A leucine at the end of a helix, flanked by isoleucine and glycine, is the landmark of this site on sulfide:quinone oxidoreductase from Nitrosomonas. None of the binders here has been made or tested, and all structures and binding effects are computed.

Target sequence: MSIVTTKLDEKLFITGQISVDDLAEIATAGYQSIICNRPDHEEGETQPTSLELEKAARILGINFIYLPIEVGPVSTRKIESFNKLLTELPGPILAFCNTGNRARALYELN

Starting minibinder, 71 residues: GSSSLTREDALRILARALREFREEAKARGFSEETIRAKMRELYLLMKELMRRGEPDKMREAAAEFRRRALR

The predicted pose of the binder on its target:
């Protein structure tokens, strides 16, 4: 798999920004769910939208959840939502933002 | 634009090919590890056909790969 992932838990892996082209590889690696922690329009023309990624993920049979996390302090509500998704979504789960650091922070703040 | 439409059509063909391969391989008793390895091979074959501008060949190539890989 050409994208670099980091395992944080039995069920949870993280990575940086993915593209539509990455989704087929993510599917062949066995991921069942993706959490998009990167807000749409955070970067210019090079950032795929969550809608484009969700459409492709749906075609490939991967659950896709948009839970945007802004740079900076993370609200308790966002942490609770993230934890709920980790419980409810089928794993393996791949969470991403620009570099993966926000997804890591969400997990580690638990 | 027109490239996103072509990409979507190819992605749907790829998704179907991967799903059909996995379902048949599971039915024949292949291990999950072996299935993933063979699906990666199928993915690379489909990606090469898309790169060459030959998406019309993807369905037949996927069917042939499935027949040979699961013999």
């Amino acid at each position: 798999m050409s994208i670099v992932t980091t395992k944080l838990d039995e069920k949870l892996f993280i990575t940086g920004q993915i593209s539509v082209d990455d989704l087929a590889e993510i599917a062949t690696a066995g991921y069942q769910s993706i959490i998009c922690n990167r807000p749409d329009h955070e970067e210019g023309e090079t950032q795929p939208t969550s809608l484009e990624l969700e459409k492709a993920a749906r075609i490939l049979g991967i659950n896709f959840i948009y839970l945007p996390i802004e740079v900076g302090p993370v609200s308790t509500r966002k942490i609770e939502s993230f934890n709920k998704l980790l419980t409810e979504l089928p794993g393996p789960i791949l969470a991403f933002c620009n570099t993966g650091n926000r997804a890591r922070a969400l997990y580690e703040l638990n | 634009g027109s490239s996103s439409l072509t990409r979507e059509d190819a992605l749907r063909i790829l998704a179907r090919a991967l799903r059909e391969f996995r379902e048949e391989a599971k039915a024949r008793g292949f291990s999950e590890e072996t299935i993933r390895a063979k699906m990666r091979e199928l993915y690379l074959l489909m990606k090469e056909l898309m790169r060459r501008g030959e998406p019309d060949k993807m369905r037949e190539a996927a069917a042939e790969f499935r027949r040979r890989a699961l013999r």

That leucine is the target's L60. At the start, the binder's first helix lies against the target's A24, T28, A56, I59 and L60, with salt bridges to D21 and K55, while its second helix meets A24 and E25. Every mutation is in the binder, and the parent sequence is the best design so far.

Q: With L to Q at position 11 and L to Y at position 18, is the binder predicted to bind more tightly than the parent sequence?

A: No, predicted binding is much weaker. In the parent's first helix, L11 rests on the target's A56, I59 and L60, and L18 on T28. The mutant has no reliable placement. A polar amide on a greasy patch or an oversized ring could be responsible, but the two are not separated.

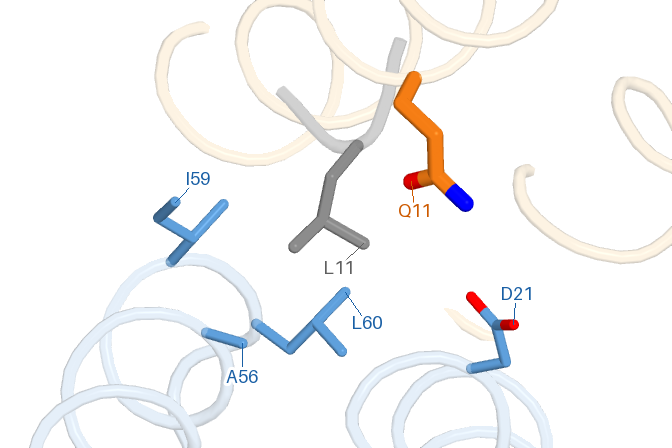
L to Q at position 11 near the target's D21, A56, I59 and L60, with the old side chain gray, the new one orange and target residues blue. Only one of the repeated predictions is pictured each time, with dashes for its possible hydrogen bonds; the text follows the consensus of the predictions, so the two can differ.

Q: Would a design with E to R at position 23 and P to G at position 55 be expected to bind better or worse?

A: Better, and both mutations are kept. Position 23 in the first helix and position 55 in the third make no lasting contact with the target before or after. Contacts do not explain the gain, and neither mutation can take the credit alone.

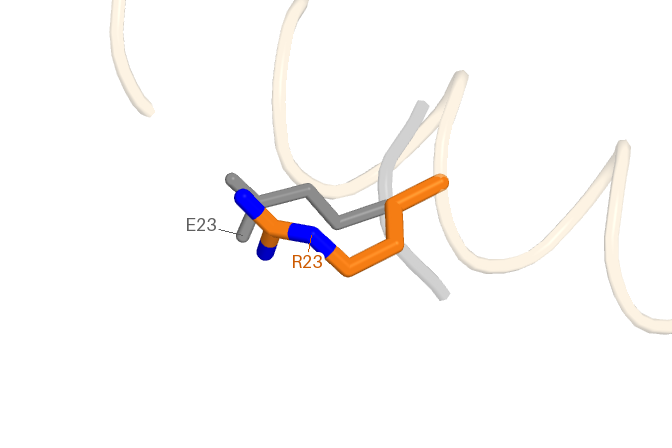
E to R at position 23, with no target residue close enough to draw.

Q: Is R to K at position 22 predicted to enhance affinity, reduce it or leave it alone?

A: Enhance it, so K22 is carried forward. Neither positive side chain holds a steady target contact from this first-helix position, and the binder's R7 even loses its salt bridge to the target's D21. The cause of the gain is unclear.

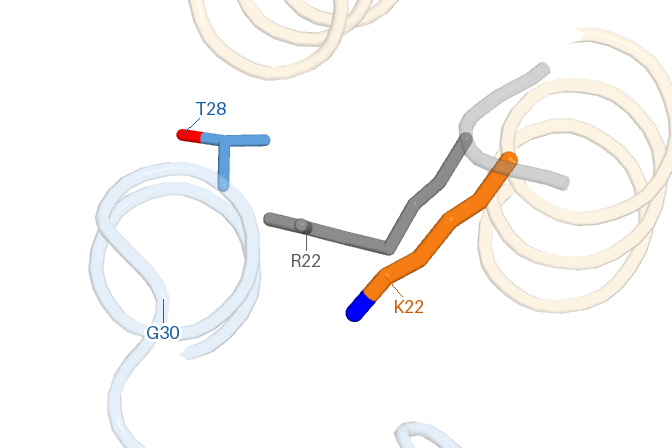
R to K at position 22 near the target's T28 and G30.

Q: Can R to Y at position 12 out-bind the parent sequence in the model?

A: No, it falls far short. R12, in the first helix, lies against the target's I59, whereas the tyrosine design finds no convincing pose. A rigid ring may fit here less easily than a flexible chain.

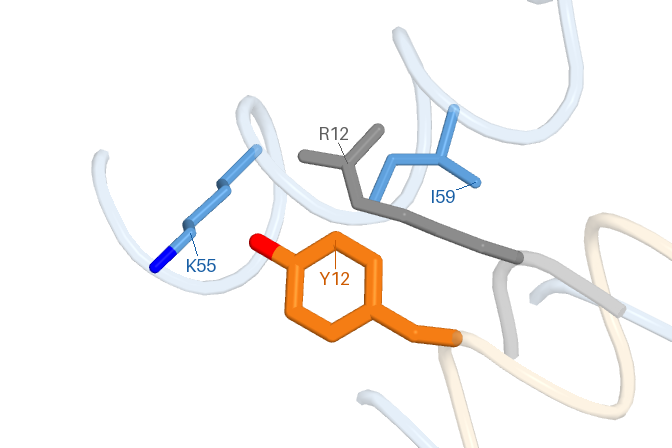
R to Y at position 12 near the target's K55 and I59.

Q: True or false: Y to M at position 43 is predicted to outperform the parent sequence.

A: True, and M43 is kept. From the second helix, methionine covers the same target residues as tyrosine, A24, E25 and T28, and the binder's K47 gains a hydrogen bond to the backbone of the target's D21. A slimmer, flexible nonpolar chain may let the helices settle together more comfortably.

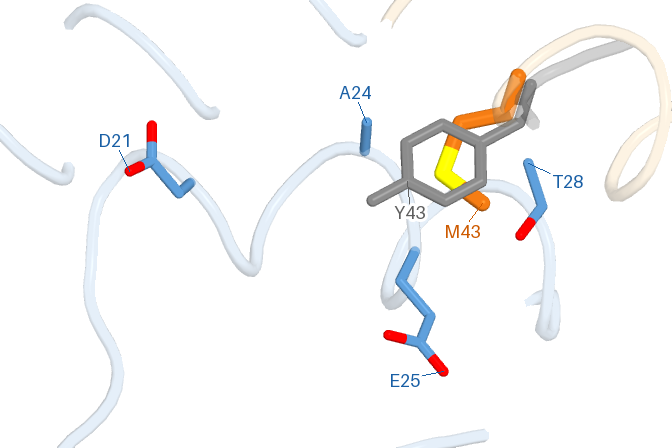
Y to M at position 43 near the target's D21, A24, E25 and T28.

Q: Does R to Y at position 19 tighten predicted binding?

A: No, it weakens it greatly. Neither residue keeps hold of the target from this spot in the first helix, so contacts offer no explanation.

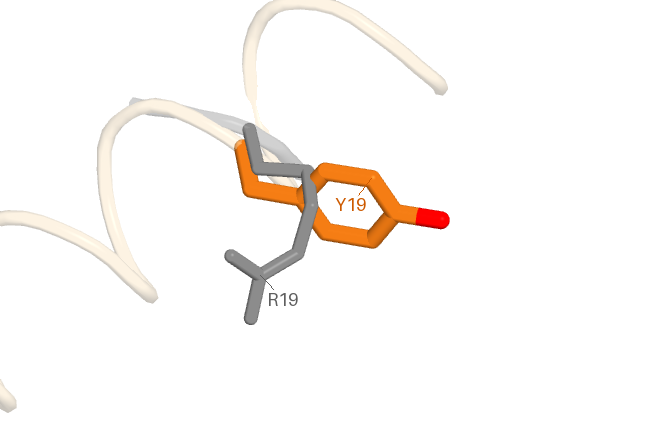
R to Y at position 19, with no target residue close enough to draw.

Q: Is predicted binding better or worse with R to Y at position 19 plus R to L at position 36?

A: Much worse. Y19 again has no steady partner. In the second helix, R36 lies on the target's A29, while L36 lies on G30. Since Y19 alone already causes a large drop, this design says little about the leucine.

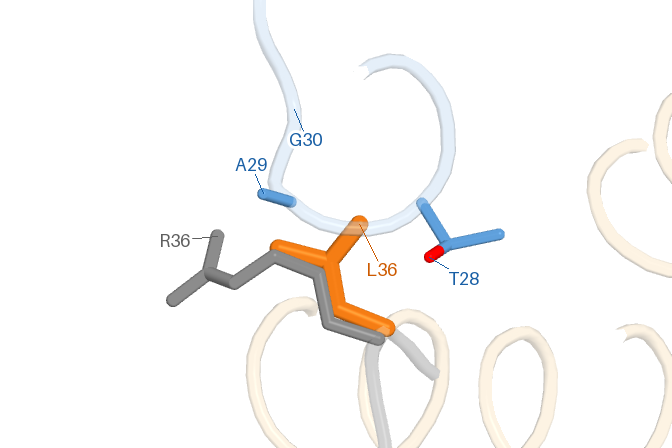
R to L at position 36 near the target's T28, A29 and G30.

Q: How is A to N at position 15 classed by its predicted effect on affinity?

A: Strongly affinity-reducing. A15, in the first helix, nestles against the target's I59 and L60, but asparagine keeps only L60. The binder's L14 picks up the target's A24, yet L18 and M43 lose T28, and R36 loses A29. A larger, polar group in this tight hydrophobic spot probably disturbs both helices.

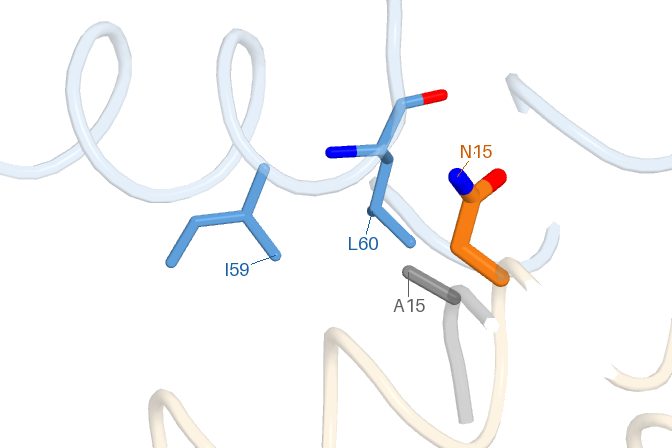
A to N at position 15 near the target's I59 and L60.

Q: Can M to Q at position 39 be expected to out-bind the parent sequence?

A: No, it ties, and M39 stays. Both side chains reach from the second helix to the target's T28. They are similar in length, and the partly polar threonine seems to accept either.

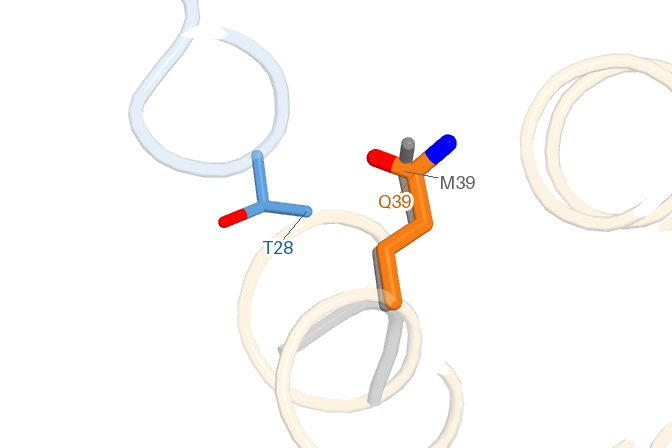
M to Q at position 39 near the target's T28.

Q: True or false: R to E at position 12 with R to Y at position 19 would beat the parent sequence in predicted binding.

A: True, and both are kept. E12 still lies on the target's I59, and Y19 now reaches L60 and G61. Contacts shift along the first helix: the binder's L11 trades the target's A56 and I59 for D21, L14 gains A24, and R16 takes up I59 as E8 leaves it.

Y19 alone does badly in the same parent, so E12 makes the difference in its presence, perhaps by seating the helix where the ring can reach the target. E12 is not tried alone.

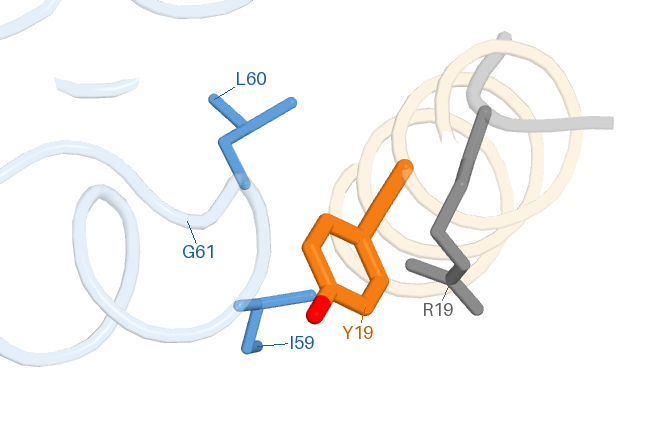
R to Y at position 19 near the target's I59, L60 and G61.

Q: With K to A at position 22 and M to A at position 43, is modelled binding tighter?

A: No, it is far weaker, and no dependable pose emerges. The parent's K22 only grazes the target's L60, while M43 spans A24, E25 and T28. Losing methionine's nonpolar surface is a plausible cause, though the mutations are not tested apart.

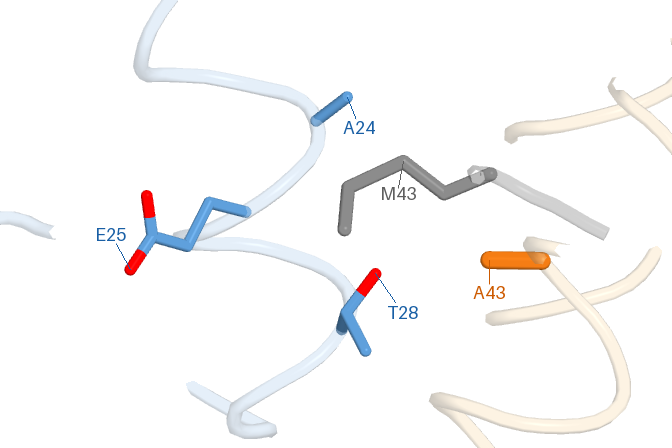
M to A at position 43 near the target's A24, E25 and T28.

Q: Should L to H at position 18 be expected to bind better or worse?

A: Far worse. L18 now links the target's two helices by touching A24, T28 and L60, and with histidine the complex has no trustworthy arrangement. A polar ring probably suits this hydrophobic junction poorly, which also fits the earlier design containing Y18.

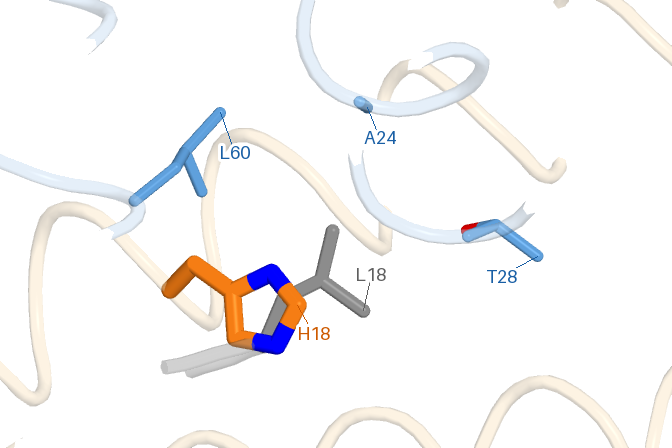
L to H at position 18 near the target's A24, T28 and L60.

Q: Do R to T at position 7 and R to F at position 40 raise, lower or preserve predicted affinity?

A: They lower it sharply. The parent's R7 is again paired with the target's D21, a salt bridge that short, neutral threonine cannot make. In the second helix, R40 merely brushes the target's T28, whereas F40 presses on M1, T28 and A29.

The pose shifts, and the binder's A15 and R16 lose the target's I59 while L11 moves from D21 to A56. New contacts, including a hydrogen bond from the binder's R36 to the target's A29 backbone, evidently do not compensate. Either mutation could be responsible.

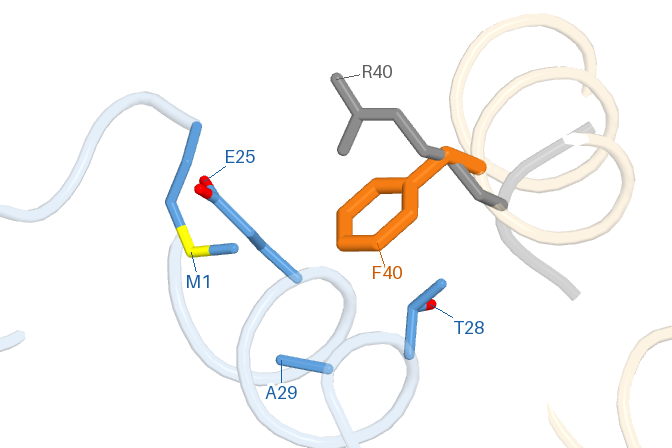
R to F at position 40 near the target's M1, E25, T28 and A29.

Q: Can R to L at position 36 out-bind the current parent sequence, as computed?

A: Yes, it can, and L36 is carried forward. Both residues lie on G30 in a target loop. Glycine leaves the backbone exposed, and leucine may cover it more snugly than a long, charged arginine.

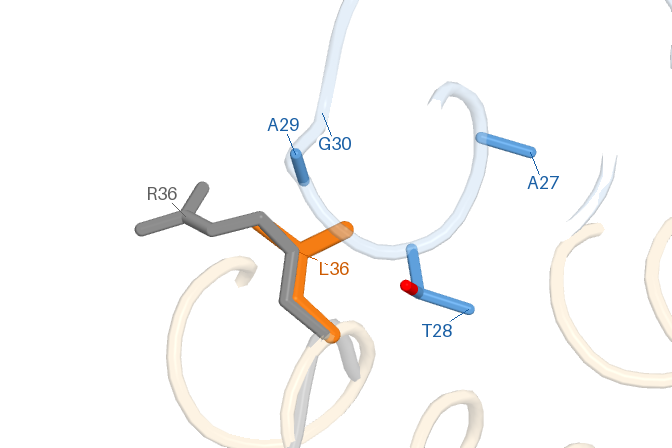
R to L at position 36 near the target's A27, T28, A29 and G30.

Q: True or false: L to A at position 36 is predicted to outperform the parent sequence.

A: False, it would underperform by a wide margin. With the leucine that covers the target's G30 cut back, the pose becomes uncertain. Alanine probably lacks the reach that both leucine and arginine provide.

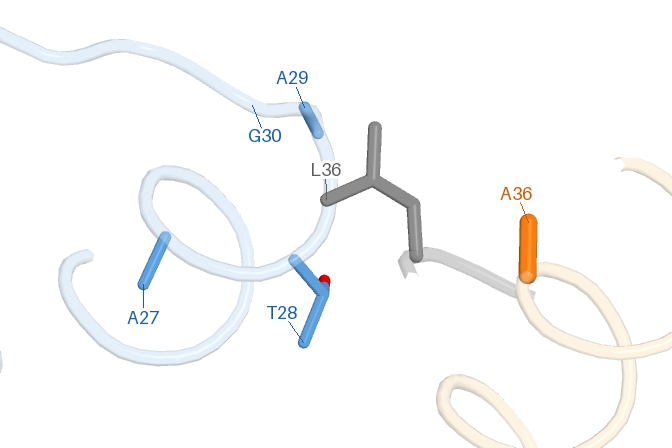
L to A at position 36 near the target's A27, T28, A29 and G30.

Q: Does L to F at position 14 give tighter predicted binding?

A: No, it gives much weaker binding in the model. L14, in the first helix, sits on the target's A24, and the phenylalanine design has no well-defined pose. Both residues are hydrophobic, so size or shape is the likely problem.

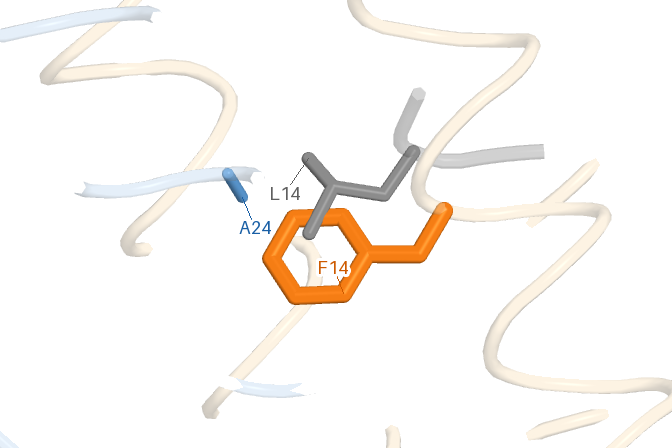
L to F at position 14 near the target's A24.

Q: Is binding predicted to be better or worse with R to S at position 40 and K to V at position 47?

A: Far worse. In the parent's second helix, R40 and K47 only skim the target's T28 and D21. The mutant docks differently, with S40 hydrogen-bonding to the target's N101 and V47 against A105, E108 and L109. The long, charged residues may help specify the original pose, but their roles are not separated.

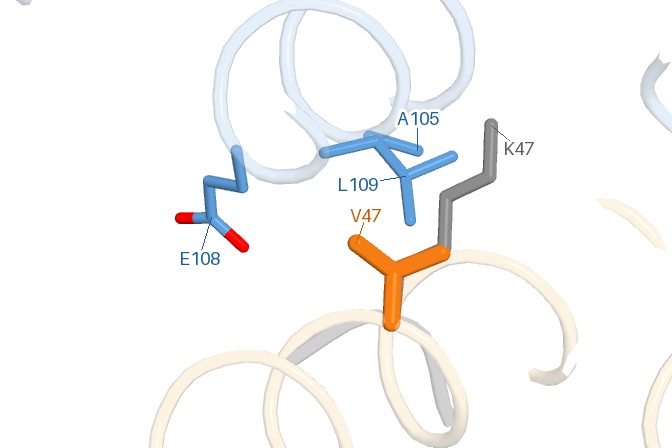
K to V at position 47 near the target's A105, E108 and L109, with the old binder laid onto the new pose.

The best design overall combines E12, Y19, K22, R23, L36, M43 and G55. It is predicted to bind far better than the start, with a confidently modelled interface.

Final sequence: GSSSLTREDALEILARALYEFKREAKARGFSEETILAKMRELMLLMKELMRRGEGDKMREAAAEFRRRALR

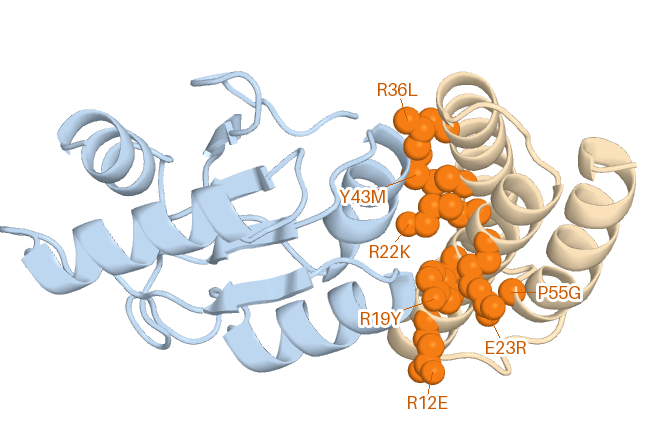
The final complex, with the target pale blue, the binder pale orange and side chains that differ from the start as orange spheres.

The predictions favor two binder helices laying fitted, mostly nonpolar side chains across the target's A24, T28, I59 and L60. On the first helix, they favor a small alanine at 15 against I59 and L60, with leucines at 14 and 18 over A24 and the junction between the target's helices. Y19 covers L60 and G61, but is favored only alongside E12. The binder's E12 and R16 flank the target's I59, while L11 and the positive R7 meet D21.

On the second helix, the predictions favor flexible methionine at 43 over the target's A24, E25 and T28, and leucine at 36 over G30. Position 39 tolerates methionine or glutamine.

They argue against rings at binder positions 12, 14 and 18, a larger polar residue at 15, and alanine at 36. Trimming M43 or replacing R7, L11, R40 or K47 also looks risky, although that evidence comes only from paired mutations.